Researcher: The starting design is an 81-residue minibinder against an alanine, arginine and proline rich protein from Pseudonocardia endophytica.

Target: MRRPAHEPEPVGATPPGTDPAVTAVVVPAPRAPAVAVADTGPPDPGGPSDDDVRRRATATVRAMVEVLAGRRPPAHLAGVARPEVVRYLTASRTTGRDGPVAPARVHVTRPTRQAAEIVAVCRFGERFRALTVRLDRDPPGSAWCVTAVRLV

Starting design: SDIEEALEYLISRKNPAFLSLAFRAMYEVFDNLELFYEALKILYEKDKELANKTAKLLSETEPEEDYAKLFIEYVEKKKKQ

The predicted pose of the binder on its target:
């Protein structure tokens, strides 16, 4: 006796068996290294929009705050931040209090089309601090790099 | 001190727009105005031109914000001394 060849795979489009793969796809994407998406930033005539830079700044600040709060390894920033920035964040990590880390506000000013200065008000435990961040693209079209950071 | 080191960094950027954002953030995070005015004092003492340019920028862009009023008032008072 042999199995009937009618398989329920009306496969036209359905990998039935299962839902599991579909469920797994719903798994939230990222640990959100801000720069994990290779922003090729192809040199369009205007360069990155202010909205694009604001989104990049927000994601970058979130990742940096997570490092400062001890929730993200500093090594995750290697390759997207200068080594001295990574060392500063490592040396500035708080120990103990892991309160909410999302920045309350992120503000950006563009000294050039290829640079951004960022200020964020961030909560660490029961205190707020201001985090300043510099982003640069050099040459134009390259990926954004964190070139300076300071807690105030 | 930490505030002095932070102001030296901020001043080094020579950017009134960035400085205004930093002072806005300092106004929001400091528990009282003592540190805010200490930061203003350091700014004016170390770079009067940058302080004046920043106050002018704030007058043109955010004159009604509380932090900006304090910033502008401080700088104008110092110019009269």
């Amino acid at each position: 006796m042999r199995r009937p060849a009618h398989e329920p795979e009306p496969v036209g489009a359905t990998p039935p068996g299962t839902d599991p793969a579909v469920t797994a796809v719903v798994v939230p994407a990222p640990r959100a290294p801000a720069v994990a998406v290779a922003d090729t930033g192809p040199p369009d005539p205007g360069g990155p929009s202010d909205d694009d830079v604001r989104r990049r700044a927000t994601a970058t600040v979130r990742a940096m705050v997570e490092v400062l709060a001890g929730r993200r390894p500093p090594a995750h920033l290697a390759g997207v931040a200068r080594p001295e920035v990574v060392r500063y964040l490592t040396a500035s990590r708080t120990t103990g209090r892991d309160g909410p880390v999302a920045p309350a506000r992120v503000h950006v000013t563009r000294p050039t089309r290829q640079a951004a200065e960022i200020v964020a008000v961030c909560r660490f435990g029961e205190r707020f601090r201001a985090l300043t961040v510099r982003l640069d693209r050099d040459p134009p079209g390259s990926a954004w790099c964190v070139t300076a950071v300071r807690l105030v | 001190s930490d505030i002095e080191e932070a102001l030296e960094y901020l001043i080094s950027r020579k950017n009134p727009a960035f400085l205004s954002l930093a002072f806005r953030a300092m106004y929001e995070v400091f528990d009282n105005l003592e540190l805010f005015y200490e930061a203003l004092k350091i700014l004016y003492e170390k770079d009067k031109e940058l302080a004046n340019k920043t106050a002018k920028l704030l007058s043109e862009t955010e004159p009604e914000e509380d932090y900006a009023k304090l910033f502008i008032e401080y700088v104008e008072k110092k110019k009269k001394q």

How does it sit?

Modeller: Its first two helices lie against the target's strands. On helix 1, A6 touches target V152, Y9 meets target A148 and R150, and R13 pairs with target E117. On helix 2, A17, F18, L21, M26 and V29 cover a largely nonpolar stretch including target T109, V119, V121, F128 and V152, while E28 forms a salt bridge with target R105. All structures and outcomes here are computed predictions, unconfirmed by experiment.

Researcher: Binder V29 rests against target V121 and F128. What does V29L do?

Modeller: It ranks far lower than the template, the best design so far, and gives no reliable pose. Leucine is longer and branches farther from the backbone, so it may not fit valine's space.

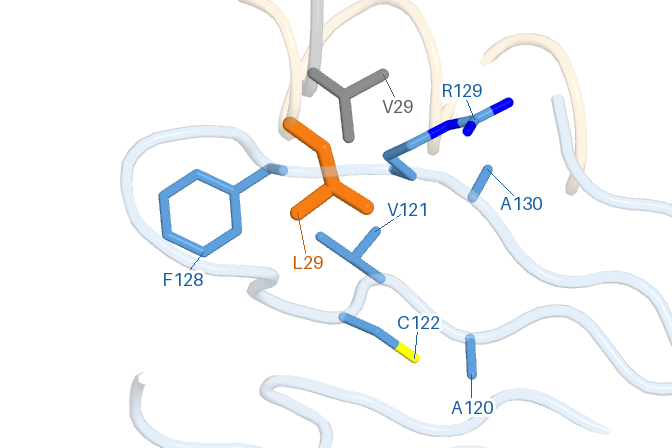
V29L near target V121 and F128, with the old side chain gray, the new one orange and target residues blue. Throughout, dashed lines are the polar contacts of just the one model drawn; some don't hold up in repeat predictions, and the text doesn't count them.

Researcher: And V29N, against that same pair?

Modeller: This also ranks far lower, with no dependable placement. A polar amide probably loses its water here without finding a hydrogen-bond partner.

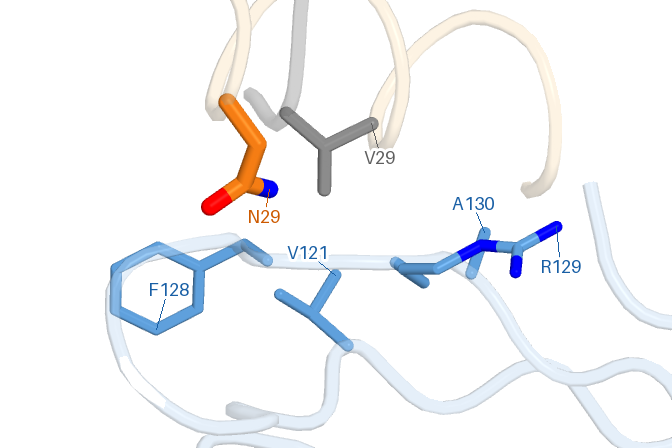
V29N beside target V121, F128 and R129.

Researcher: V29I keeps valine's branching and adds a carbon. How does it fare there?

Modeller: It ranks lower, though less severely. Isoleucine touches target F128 and R129 but loses V121, suggesting that even a little extra bulk unseats the side chain.

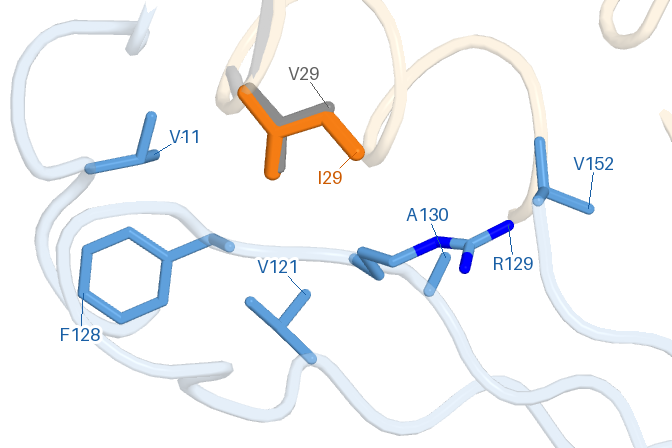
V29I with target V121, F128, R129 and A130.

Researcher: Binder F18 lies across target E117, V119 and T132. What about F18T?

Modeller: The design ranks far lower, and its pose is uncertain. Threonine is probably too small to cover the surface that the ring spans.

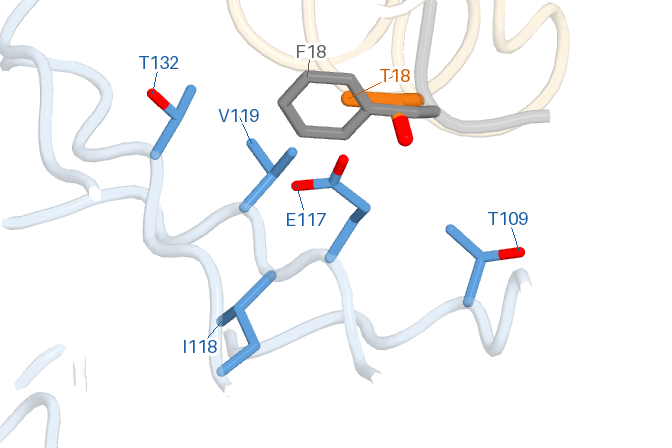
F18T facing target E117, V119 and T132.

Researcher: Binder L21 contacts target H107, T109 and V119. What happens with L21I?

Modeller: It ranks lower. Isoleucine keeps those partners and adds target V108 and I118, but the binder shifts. Its R24 and A25 reach target H107, Y9 trades target A148 for V152, and M26 loses V152. Branching next to the backbone may force a poorer overall fit.

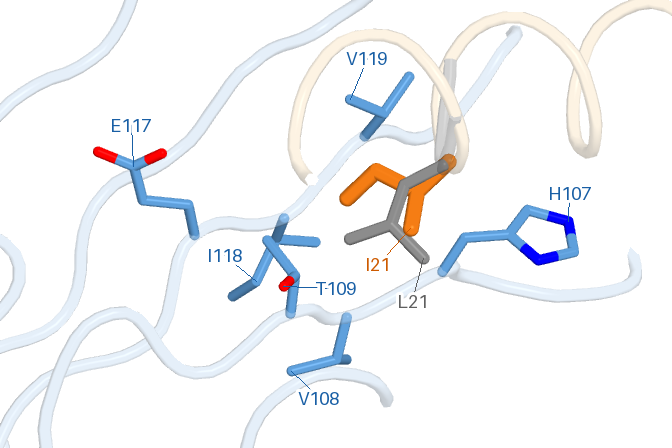
L21I among target H107, V108, T109, I118 and V119.

Researcher: Binder A25 only grazes target V119, V121 and A130. And A25N?

Modeller: That ranks far lower, with no trustworthy pose. The light contact may mark a tight, nonpolar gap that cannot take a larger, polar group.

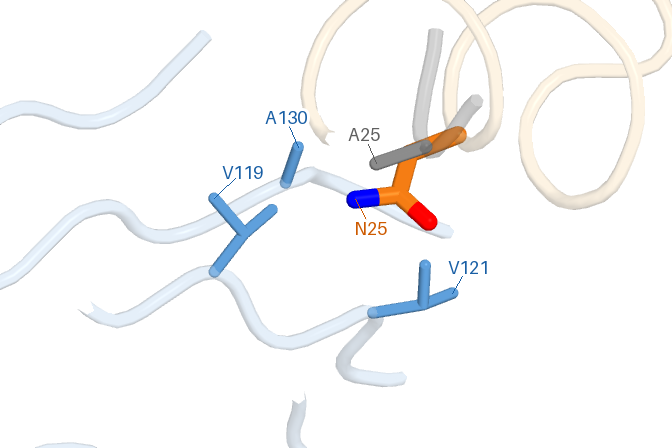
A25N near target V119, V121 and A130.

Researcher: Binder A22 just brushes target V119. How does A22R do?

Modeller: It too ranks far lower and has no clear placement. A long, charged side chain likely lacks room between the helix and the strands.

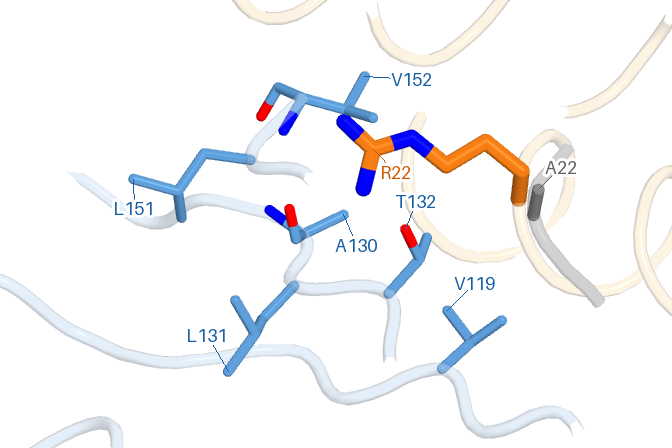
A22R with target V119, A130, T132 and V152.

Researcher: Binder R13 forms a salt bridge with target E117 and lies near the similarly charged target R134. What about R13H?

Modeller: The design ranks far lower, without a convincing pose. Histidine is shorter and mostly neutral, so it probably cannot replace arginine beside E117.

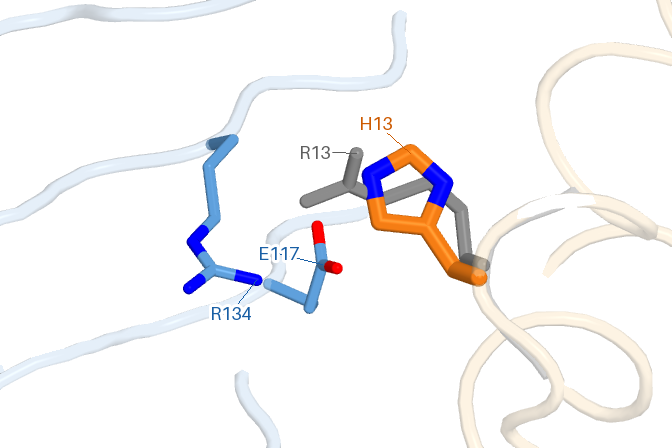
R13H near target E117 and R134.

Researcher: Back at binder A22, lightly touching target V119, what does A22L do?

Modeller: It ranks far lower. Leucine reaches target V152 and the pose moves. Binder L10 gains target T132 and binder F30 gains target F128 and R129, but binder A6 and M26 lose V152, and binder L21 loses V119. With arginine also ranking lower, size looks like the shared problem.

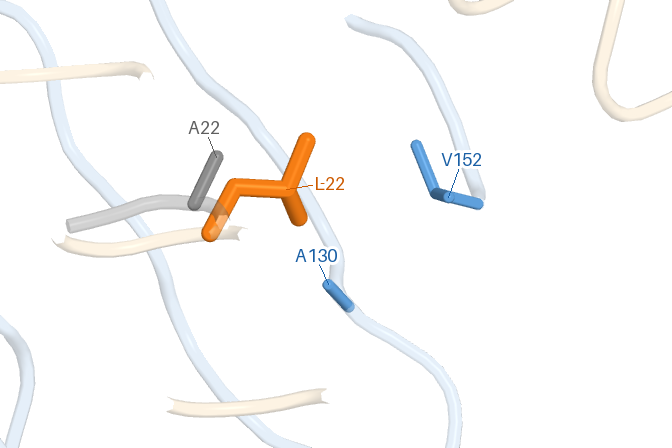
A22L beside target A130 and V152.

Researcher: What about L21Y, where the binder's leucine meets target H107, T109 and V119?

Modeller: This ranks higher and becomes the template. Tyrosine keeps the same partners, and in the adjusted pose binder N15 hydrogen-bonds to target E117. The flat ring may cover this partly polar patch better than leucine or isoleucine.

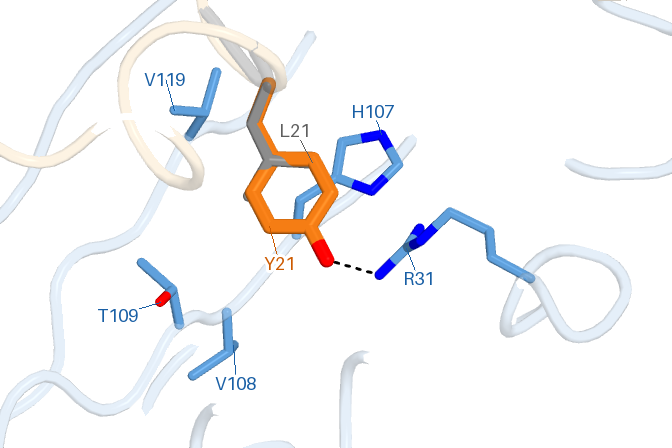
L21Y against target H107, T109 and V119.

Researcher: Binder D66, on helix 5, has no steady contact with the target. And D66E?

Modeller: It ranks about level, so the template stays. The pose shifts, but glutamate keeps the charge and finds no lasting partner either.

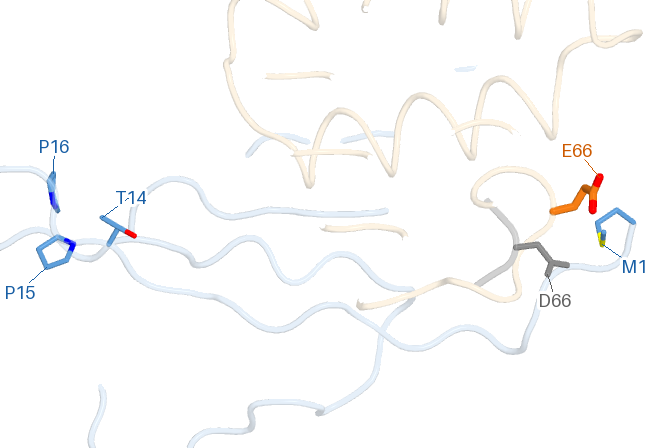
D66E with target M1, T14, P15 and P16.

Researcher: Binder N15, in a loop, now has that hydrogen bond to target E117. What does N15M do?

Modeller: It ranks far lower, and no pose is reliable. Methionine's side chain cannot donate the bond, and it may also change the turn between the helices.

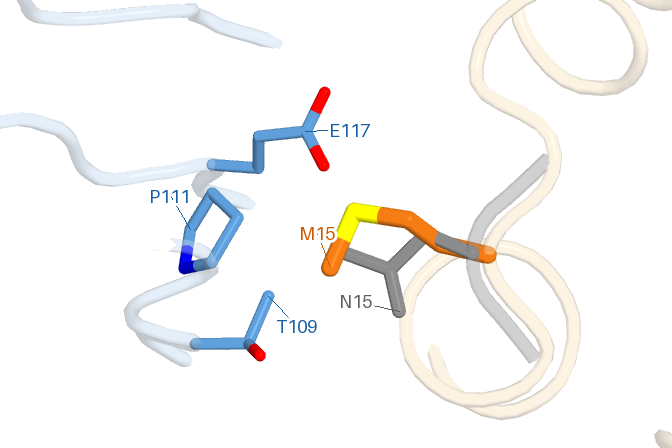
N15M near target T109, P111 and E117.

Researcher: Binder N32 is another loop residue, without a persistent target contact. How about N32I?

Modeller: The ranking is essentially unchanged, and the mutation is not kept. The pose moves, but isoleucine also stays out of the interface.

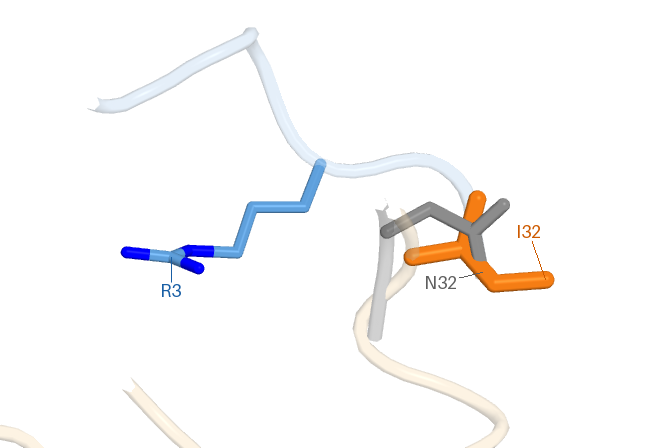
N32I with target R3.

Researcher: In this template, binder V29 touches target V121, F128 and R129. What about V29M?

Modeller: That ranks far lower. The binder shifts, and methionine only skims target V121, C122 and F128. Taken with leucine, isoleucine and asparagine, this suggests a site that needs a compact, nonpolar side chain.

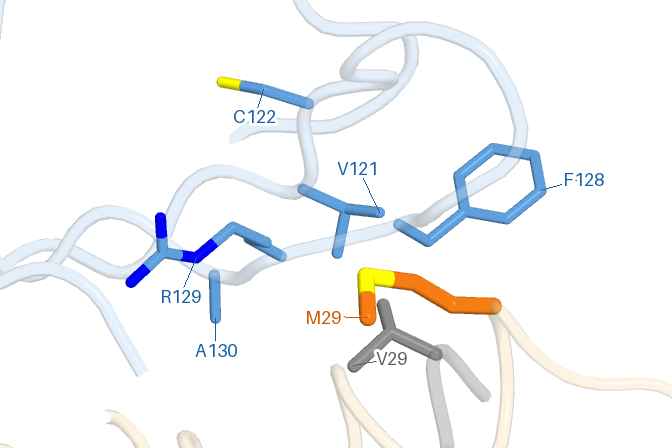
V29M beside target V121, C122 and F128.

Researcher: Binder Y9 lies against target A148 and R150. What does Y9F do?

Modeller: It ranks higher and joins L21Y in the template. Phenylalanine keeps both partners and adds target T132. As the pose adjusts, binder L10 also reaches T132 and binder F18 gains target I118. Dropping the hydroxyl may let helix 1 settle closer without burying a polar group.

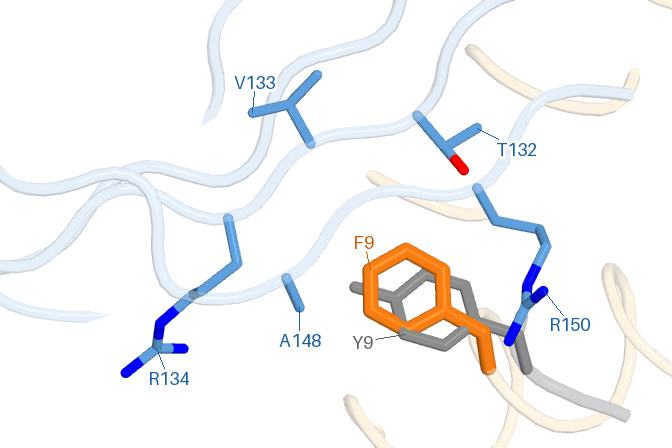
Y9F among target T132, R134, A148 and R150.

Researcher: Binder L35, on helix 3, makes no consistent target contact. And L35D?

Modeller: The design ranks higher, so this mutation is carried forward too. The pose shifts, but aspartate has no steady partner on the target, so the contacts do not explain the gain.

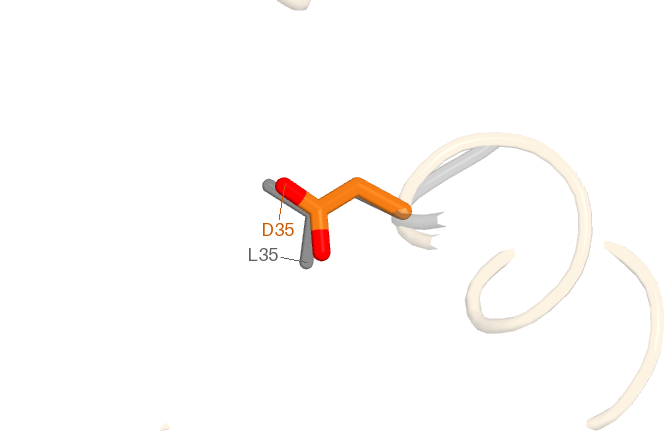
L35D, with no target residue close enough to be drawn.

Researcher: Binder R13 now rests against target E117, still near target R134. What about R13W?

Modeller: It ranks far lower. Tryptophan touches target E117, V133 and R134, and binder E5 gains a salt bridge with target R150, but binder F9 loses T132 and R134 in the shifted pose. Like histidine, tryptophan replaces a flexible, positive side chain with a ring, which probably suits the spot beside E117 poorly.

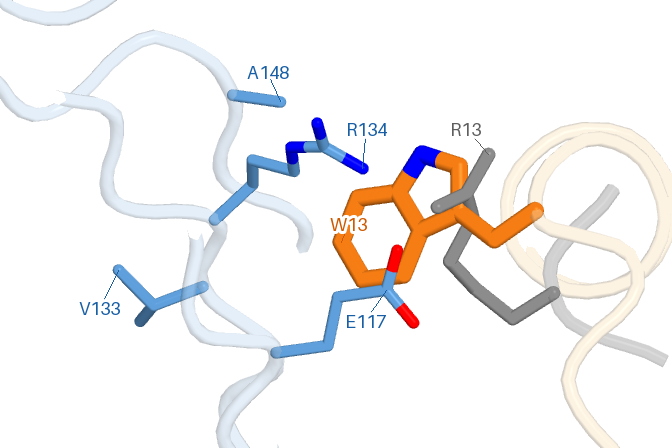
R13W near target E117, V133 and R134.

Researcher: Which design is best overall?

Modeller: The one combining Y9F, L21Y and L35D. It ranks far higher than the start, with a confidently predicted interface.

Final design: SDIEEALEFLISRKNPAFLSYAFRAMYEVFDNLEDFYEALKILYEKDKELANKTAKLLSETEPEEDYAKLFIEYVEKKKKQ

Here binder F9 lies against target T132, V133, R134, A148 and R150. Binder Y21 also reaches target P10 and hydrogen-bonds to the backbone of target V11, while binder N15 bonds to target T109 and E117.

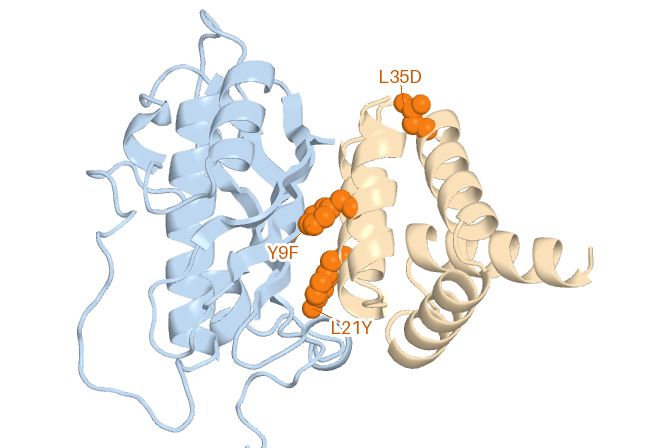
The whole final complex, with the target pale blue, the binder pale orange and the side chains changed from the start as orange spheres.

Researcher: So what does this target want from a binder?

Modeller: The predictions favor aromatic rings across its strands: phenylalanine at binder positions 9 and 18, and tyrosine at 21. They favor alanine at 22 and 25, where space seems tight, and valine at 29, against target V121 and F128. Near target E117, they favor the long, positive binder R13 and the hydrogen-bonding N15. Binder E28 pairs with target R105, and binder A6, M26 and F30 cover target V152, though these positions are untested. Aspartate at binder 35 is favored for reasons that remain unclear.

The changes to avoid, on these predictions, are extra bulk at binder 22, 25 or 29, polar amides at 25 or 29, a small residue at 18, isoleucine at 21, a ring at 13, and loss of the hydrogen-bond donor at 15.